Target, a bacterial protein of the SMI1/KNR4 family (SUKH-1): MSLTMNPPPLSEAVEIFLSRVDFTLPEGYERFIRSSNGAEGFLKNAYVILWPIEDLFTHNEGYRVEEYAPGFFIIGSDGGGTSYAVDKQTGALYEMPFIGMSREEASWVAKDFDDFIDRA

Starting antibody Fv: VH: QVQLVQSGAEVKKPGASVKVSCKASGYDFLFYNINWMRQAPGQGLEWMGWIFPGNGGTTYADKFQGRVTFTLDTSISTAYMELSRLRSDDTAVYYCARLYDPLRPHPPEPIWGQGTLVTVSS VL: DVVMTQSPLSLPVTLGQPASISCRSSQSLSGPFGGRILHWYLQKPGQSPQLLIYEASNRASGVPDRFSGSGSGTDFTLKISRVEAEDVGVYYCMQHLLLQPTFGQGTKLEIK

Computed backbone of the complex, before any changes:
Amino acid sequence: MSLTMNPPPLSEAVEIFLSRVDFTLPEGYERFIRSSNGAEGFLKNAYVILWPIEDLFTHNEGYRVEEYAPGFFIIGSDGGGTSYAVDKQTGALYEMPFIGMSREEASWVAKDFDDFIDRA
Amino acid sequence: QVQLVQSGAEVKKPGASVKVSCKASGYDFLFYNINWMRQAPGQGLEWMGWIFPGNGGTTYADKFQGRVTFTLDTSISTAYMELSRLRSDDTAVYYCARLYDPLRPHPPEPIWGQGTLVTVSS
Amino acid sequence: DVVMTQSPLSLPVTLGQPASISCRSSQSLSGPFGGRILHWYLQKPGQSPQLLIYEASNRASGVPDRFSGSGSGTDFTLKISRVEAEDVGVYYCMQHLLLQPTFGQGTKLEIK
């Protein structure tokens, strides 16, 4: 199975989003958001939802990620209770629960976004 | 058609356990949480927790922690709720549901099972 | 936990007259999620709850336009412009913040 890709965002929306990001966005993920504004589907081992860029800051604020798991930025979920997050410092991909979120509950999944898409 | 169909009514004595089934059809069972709620006679709805069929992950409301267990049989698209050490105040209609989630890119329509009456009496 | 408080709990209404139900949350639902996590359900006698209004103000599929929802922050309102016999049942507001839904106590609407 593969992801169902959303239409690309307007280039202006990408520029606004990138201007708000306070860390180095992983290169593979940046390429992804320029061609697809979110996606959803079953990959090899997991259901993967990648959120549209317009929703990212709203969702990270709403889930209070800075408070509960500082240093992570959530880019999607499994459609259940598991989030997929980028480690802002390393660019690696983690999964962590929405409920009971903390750095201690986060599990490394992939070294970068391209690796995440291949593994998931 | 998209639906959740629950097992039939049960009568139990205090101290026993009950297991309610919830069979999904018409949609991809693995993609969405199954939430469990209950409603005591003449009372409002109370959330008990959810299970995610995609990985079996569970969350239980604090009130039910330690007494309720959610399980799955994904081969038949069925979720189960087992409540142990039953008391008379566990008498209620129990519902399974796929709830509306506006934070998904393509939010699903909600679906509720028809409900299962569990009566706990001496 | 987010506590949802409805009023009134009992609402007798004359056929053809308007009805209004209030829902207040113990935490503001404003900010990033706004009213997107506030929904209204109707449970008709002997039936499962059915979605009526989603995201505070949007009618679910098949819901007549005499139903409307509004509100933000802590205060939300469901209105029925002209009550019909089929509207009898218990109305619940529900919030879905952080994947842990909570429901109001319910408002039982009855025809006088």

Antibody residues carry the prefix H: or L: and are numbered sequentially along each chain; target residues have no prefix. All structures and binding effects here are model predictions, and experiments might show something different.

The site includes a hydrophobic patch of strand residues, F42, Y47 and I49, met by CDR-H1 and CDR-H3. CDR-H2 lies against a glycine-rich loop running from D78 to G81. A helical stretch presents T58, H59, E61, G62 and Y63, largely to the light chain, while another loop offers F98 and I99 to CDR-L3 and CDR-H2.

## Step 1: H:N33G and L:L98N

The starting design is our first baseline, and making H:N33G and L:L98N in it is predicted to weaken binding greatly. In the baseline, H:N33 of CDR-H1 rests against G80, and L:L98 of CDR-L3 against the Y63 ring. Glycine removes one side chain and asparagine makes the other polar, so either could cost packing. The variant has no reliable pose to examine, and neither substitution is kept.

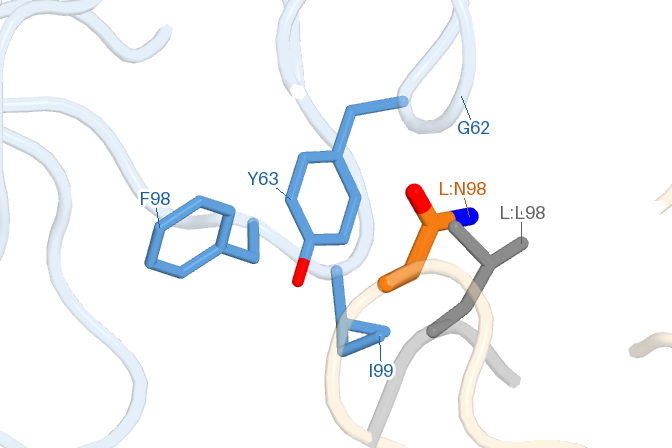
L:L98N near G62, Y63, F98 and I99, with the old side chain in gray, the new one in orange and target residues in blue. Here and below, any dashes link polar atoms that lie close in one sampled model; the discussion ignores those that don't recur across predictions.

## Step 2: L:L99W

L:L99W, in CDR-L3, is expected to enhance affinity, and the variant becomes the baseline. The leucine sits against F98, whereas the tryptophan only grazes I99. An indole offers more hydrophobic surface, but little of it meets the target, so the contacts do not explain the gain.

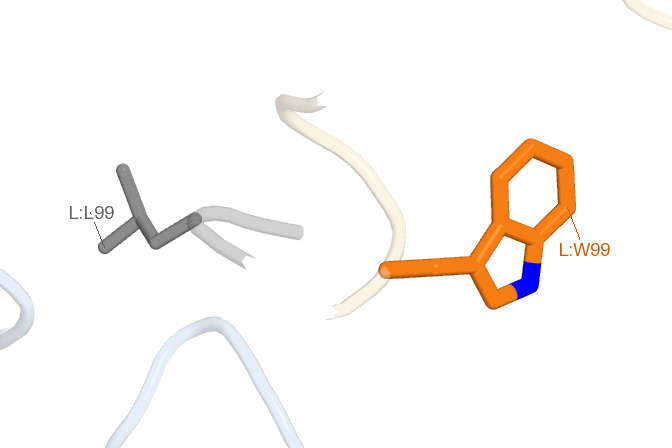
L:L99W, with the previous binder superposed on the new pose.

## Step 3: H:N33E and H:P105K

The calculation strongly disfavors H:N33E with H:P105K, so the baseline stands. H:N33 adjoins G80 beforehand, and H:P105 of CDR-H3 lies on I49; afterwards the antibody cannot be placed with confidence. Both substitutions bring charge to uncharged contacts, and losing the proline may also loosen CDR-H3. Their shares of the loss cannot be separated.

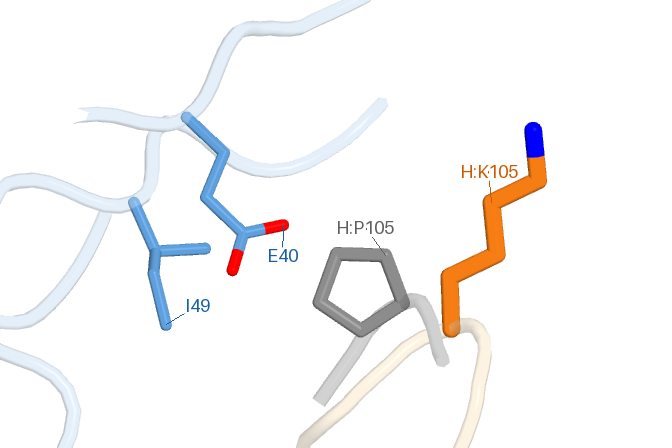
H:P105K near E40 and I49, with the variant superposed on the baseline pose.

## Step 4: L:L98S

With L:L98S alone, the antibody is much less likely to bind, by the model, and the leucine stays. No dependable pose emerges, but this time the loss belongs to a single position. Serine is probably too short and polar to replace leucine against Y63, which suggests that L:L98N could have contributed in step 1.

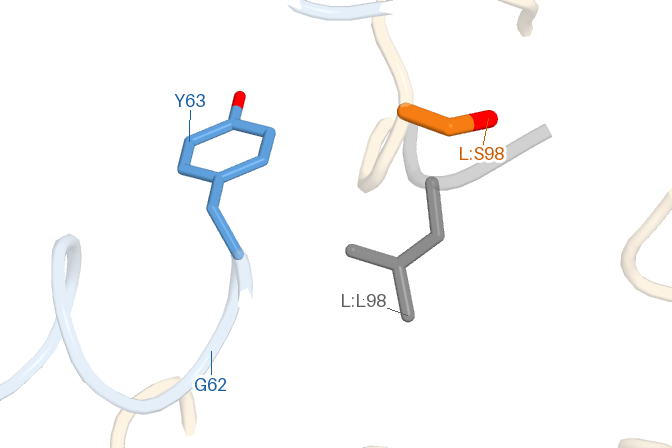
L:L98S beside G62 and Y63.

## Step 5: H:D28T and H:F31I

Together, H:D28T and H:F31I are predicted to strengthen binding substantially, and both join L:L99W in the baseline. These are CDR-H1 positions. H:D28 has no stable partner on the target, while the threonine reaches F42. H:I31 retains the contacts that phenylalanine makes with F42 and Y47.

Removing a charge beside an aromatic patch may help, as may the fit of a smaller, branched hydrophobe, but neither substitution is tested alone. The gain comes even though the H:N55 hydrogen bond to D78 and the H:R104 salt bridge to E40 both disappear.

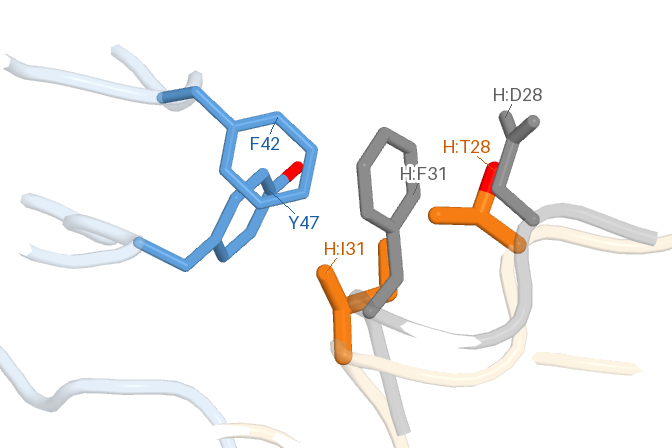
H:D28T and H:F31I beside F42 and Y47.

## Step 6: L:F33Y

L:F33Y is predicted to be neutral and is not carried forward. This CDR-L1 phenylalanine lies across H59, G62 and Y63 on the helix. Tyrosine preserves that arrangement, reaches T58 and forms a hydrogen bond with H59. The shared ring probably does most of the work, and the new bond may only repay the cost of taking a hydroxyl out of water.

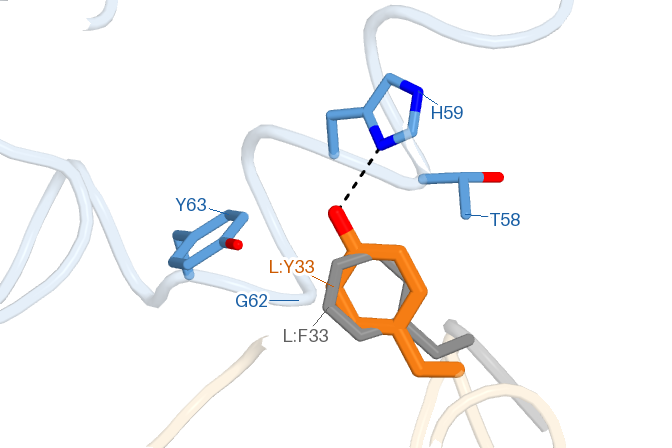
L:F33Y with T58, H59, G62 and Y63.

## Step 7: L:P32S and L:F33M

Combining L:P32S with L:F33M is expected to reduce affinity sharply, leaving the baseline unchanged. L:P32 normally covers T58, E61 and G62, next to the L:F33 ring on H59, G62 and Y63. The model finds no convincing placement for the variant. Plausibly, rigid rings fit the shallow surface around G62 better than a small polar residue and a flexible chain do.

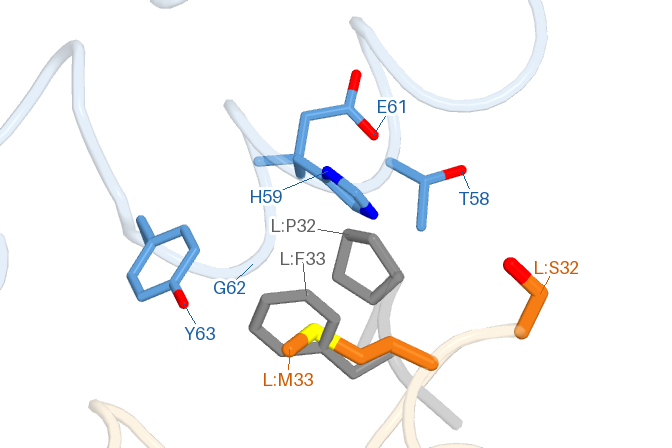
L:P32S and L:F33M near T58, H59, E61, G62 and Y63, with the variant superposed on the baseline pose.

## Step 8: L:W99L

The reversion L:W99L is favored by the calculation, giving a new baseline that retains H:D28T and H:F31I. Leucine exchanges the glancing contact with I99 for packing against F98. Elsewhere, H:P105 gains W51 and L:F33 gains T58, while H:L103 loses a backbone hydrogen bond to W51 and H:R104 leaves I49.

This reverses the preference in step 2. CDR-H1 has changed in between, so the better residue here seems to depend on how the rest of the antibody is seated.

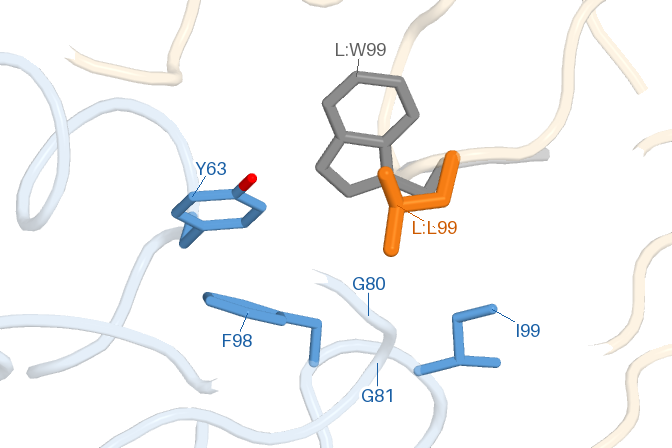
L:W99L among Y63, G80, G81, F98 and I99.

## Step 9: L:F33Q

L:F33Q is predicted to be deleterious, so phenylalanine remains. Glutamine holds on to T58 but gives up H59, G62 and Y63, and the neighboring L:P32 loses G62. Some heavy-chain contacts return, namely H:N33 with G80, H:R104 with I49 and the H:L103 backbone bond to W51, without making up the difference. Read alongside the tyrosine and methionine variants, this points to an aromatic ring as the best cover for the helix.

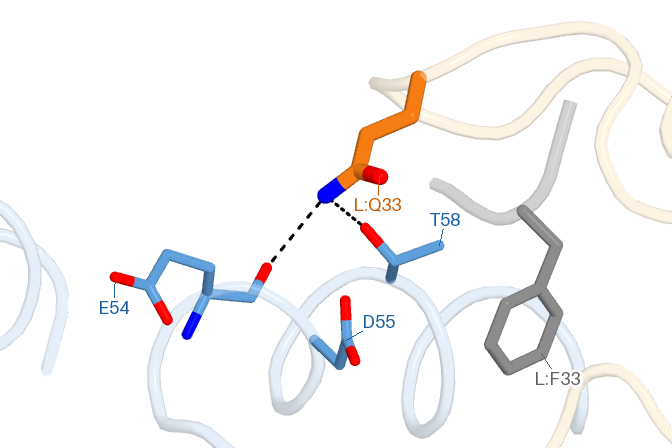
L:F33Q near E54, D55 and T58, with the previous binder superposed on the new pose.

## Step 10: H:F52N

By the model, H:F52N makes binding far less likely, and it is set aside. This CDR-H2 ring lies over D78, G79 and G80. Asparagine replaces that packing with a hydrogen bond to D78, while H:W50 loses G81 and L:F33 loses T58. Glycines leave their backbone open to a flat ring, and a hydrogen bond is apparently a poor exchange for such broad contact.

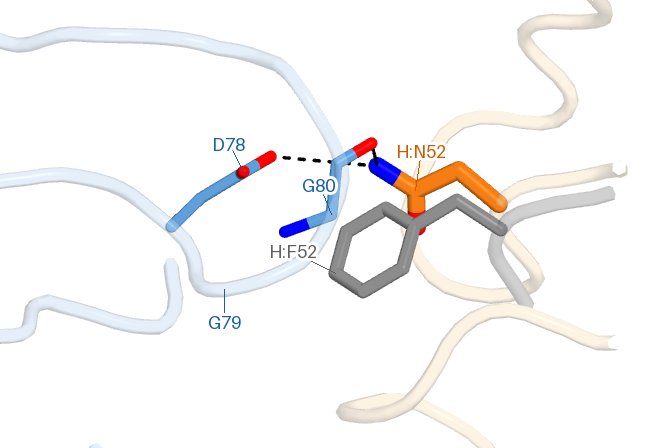
H:F52N beside D78, G79 and G80.

## Step 11: H:W50N and H:P105W

A large drop in affinity is expected from H:W50N with H:P105W, and neither is retained. In the baseline, H:W50 of CDR-H2 spans G81 and I99, and H:P105 nestles against I49, W51 and P52. Asparagine could leave a gap at the former site, and tryptophan could crowd the latter. With the pose uncertain and both changed at once, these remain possibilities.

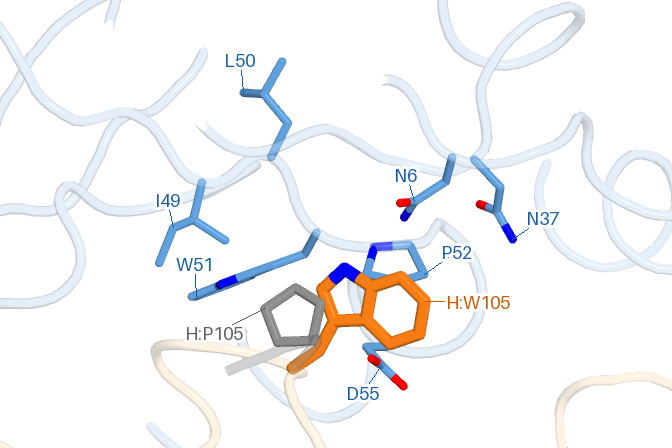
H:P105W with surrounding target residues, including I49, W51, P52 and D55.

## Step 12: H:T28S and H:N55I

The pair H:T28S and H:N55I is heavily disfavored by the calculation, and the baseline holds. Serine lacks threonine's methyl group and no longer stays in contact with F42. In CDR-H2, H:N55 brushes D78 and T82, whereas isoleucine brushes only D78.

Further off, H:R104 regains I49, but H:T59 and L:Q100 lose I99 and L:L99 loses F98. Release of that hydrophobic loop may account for much of the penalty, though we cannot say which substitution causes it.

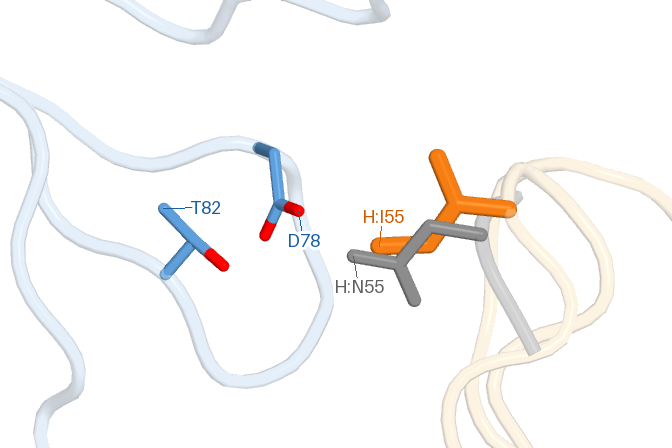
H:N55I beside D78 and T82.

## Step 13: L:L99N and L:Q100R

Binding is predicted to weaken markedly with L:L99N and L:Q100R, so both are dropped. The original CDR-L3 residues lean on F98 and I99 respectively, and the variant yields no trustworthy pose. A polar amide and a positive charge probably suit this hydrophobic pair poorly. Leucine and tryptophan, each preferred at L:99 in one background, are both hydrophobic.

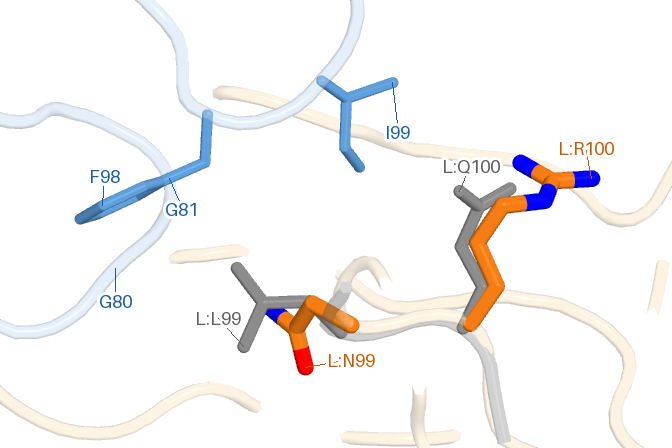
L:L99N and L:Q100R near G80, G81, F98 and I99, with the variant superposed on the baseline pose.

## Step 14: H:R104L

H:R104L, in CDR-H3, is predicted to be highly deleterious, and arginine is kept. The arginine donates a hydrogen bond to the G79 backbone. Leucine still touches G79, but its side chain cannot make that bond, and the adjacent H:P105 loses W51 and P52. The H:N55 bond to D78 returns without rescuing the variant. Since this baseline already lacks the E40 salt bridge, arginine's value may lie in gripping the backbone and positioning CDR-H3.

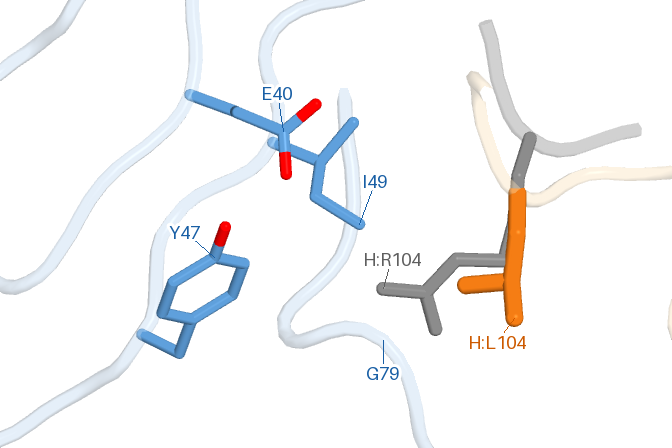
H:R104L among E40, Y47, I49 and G79.

## Step 15: H:F52Q and L:L98V

The variant carrying H:F52Q and L:L98V is much less likely to bind, by the model, and does not replace the baseline. Its placement is unresolved, so we have only the old contacts to go on. Glutamine removes the ring over D78, G79 and G80, and valine, though hydrophobic, may be too short to reach Y63 as leucine does. Either could be enough, given the single substitutions at these positions.

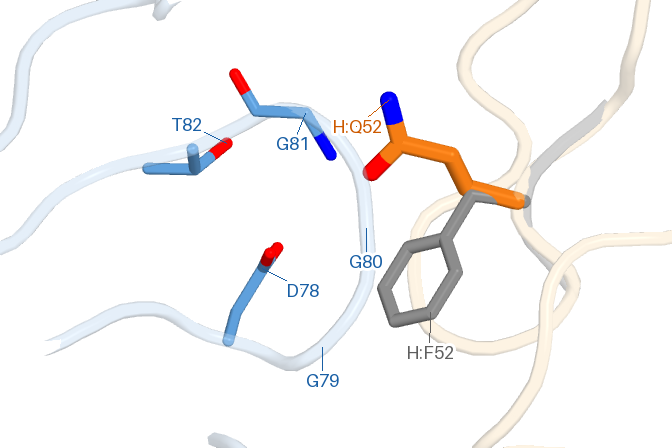
H:F52Q near D78, G79, G80, G81 and T82, with the variant superposed on the baseline pose.

## Step 16: H:F52S

H:F52S is expected to reduce affinity severely and is not adopted. Serine forms a hydrogen bond to the G81 backbone in place of the ring's contact with D78, G79 and G80. H:P105 also loses W51 and P52, and L:F33 loses T58. As with asparagine, a polar side chain finds a partner but seems unable to substitute for the flat aromatic face.

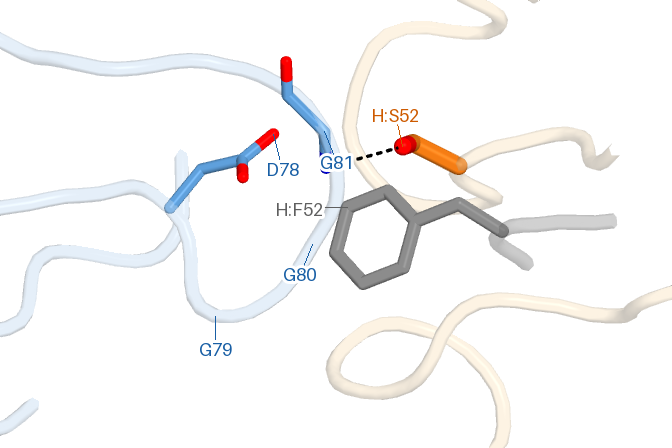
H:F52S beside D78, G79, G80 and G81.

## The best design and what the target wants

The highest-ranked design is the baseline from step 8: VH: QVQLVQSGAEVKKPGASVKVSCKASGYTFLIYNINWMRQAPGQGLEWMGWIFPGNGGTTYADKFQGRVTFTLDTSISTAYMELSRLRSDDTAVYYCARLYDPLRPHPPEPIWGQGTLVTVSS VL: DVVMTQSPLSLPVTLGQPASISCRSSQSLSGPFGGRILHWYLQKPGQSPQLLIYEASNRASGVPDRFSGSGSGTDFTLKISRVEAEDVGVYYCMQHLLLQPTFGQGTKLEIK

It differs from the start only by H:D28T and H:F31I, is predicted to bind far better, and has a confidently modelled interface.

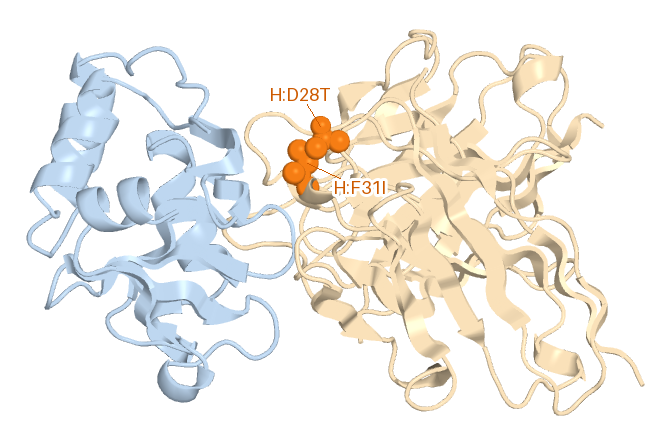
The final complex, with the target in pale blue, the antibody in pale orange and the side chains of H:T28 and H:I31 as orange spheres.

The predictions favor a binder that covers each part of this site with well-fitted, mostly nonpolar side chains. At F42 and Y47, the preferred combination is the branched, uncharged H:T28 and H:I31, alongside H:L30. The glycine-rich loop calls for a ring at H:F52 and the backbone hydrogen bond from H:R104. The helix is best served by phenylalanine or tyrosine at L:33 and by leucine at L:98 against Y63.

At the F98 and I99 loop, the calculation favors a hydrophobic L:99, with leucine ahead in the final background. H:W50, H:P105, L:P32 and L:Q100 also look worth preserving, although each is changed only as part of a pair. H:T59 on I99, H:L103 on H59 and Y63, and the H:H106 hydrogen bond to E40 complete the modelled interface but are untested.

The predictions argue against shrinking the main packing residues, bringing charge to their contacts, or trading an aromatic face for an isolated hydrogen bond. They also suggest rechecking an accepted substitution once another loop has changed.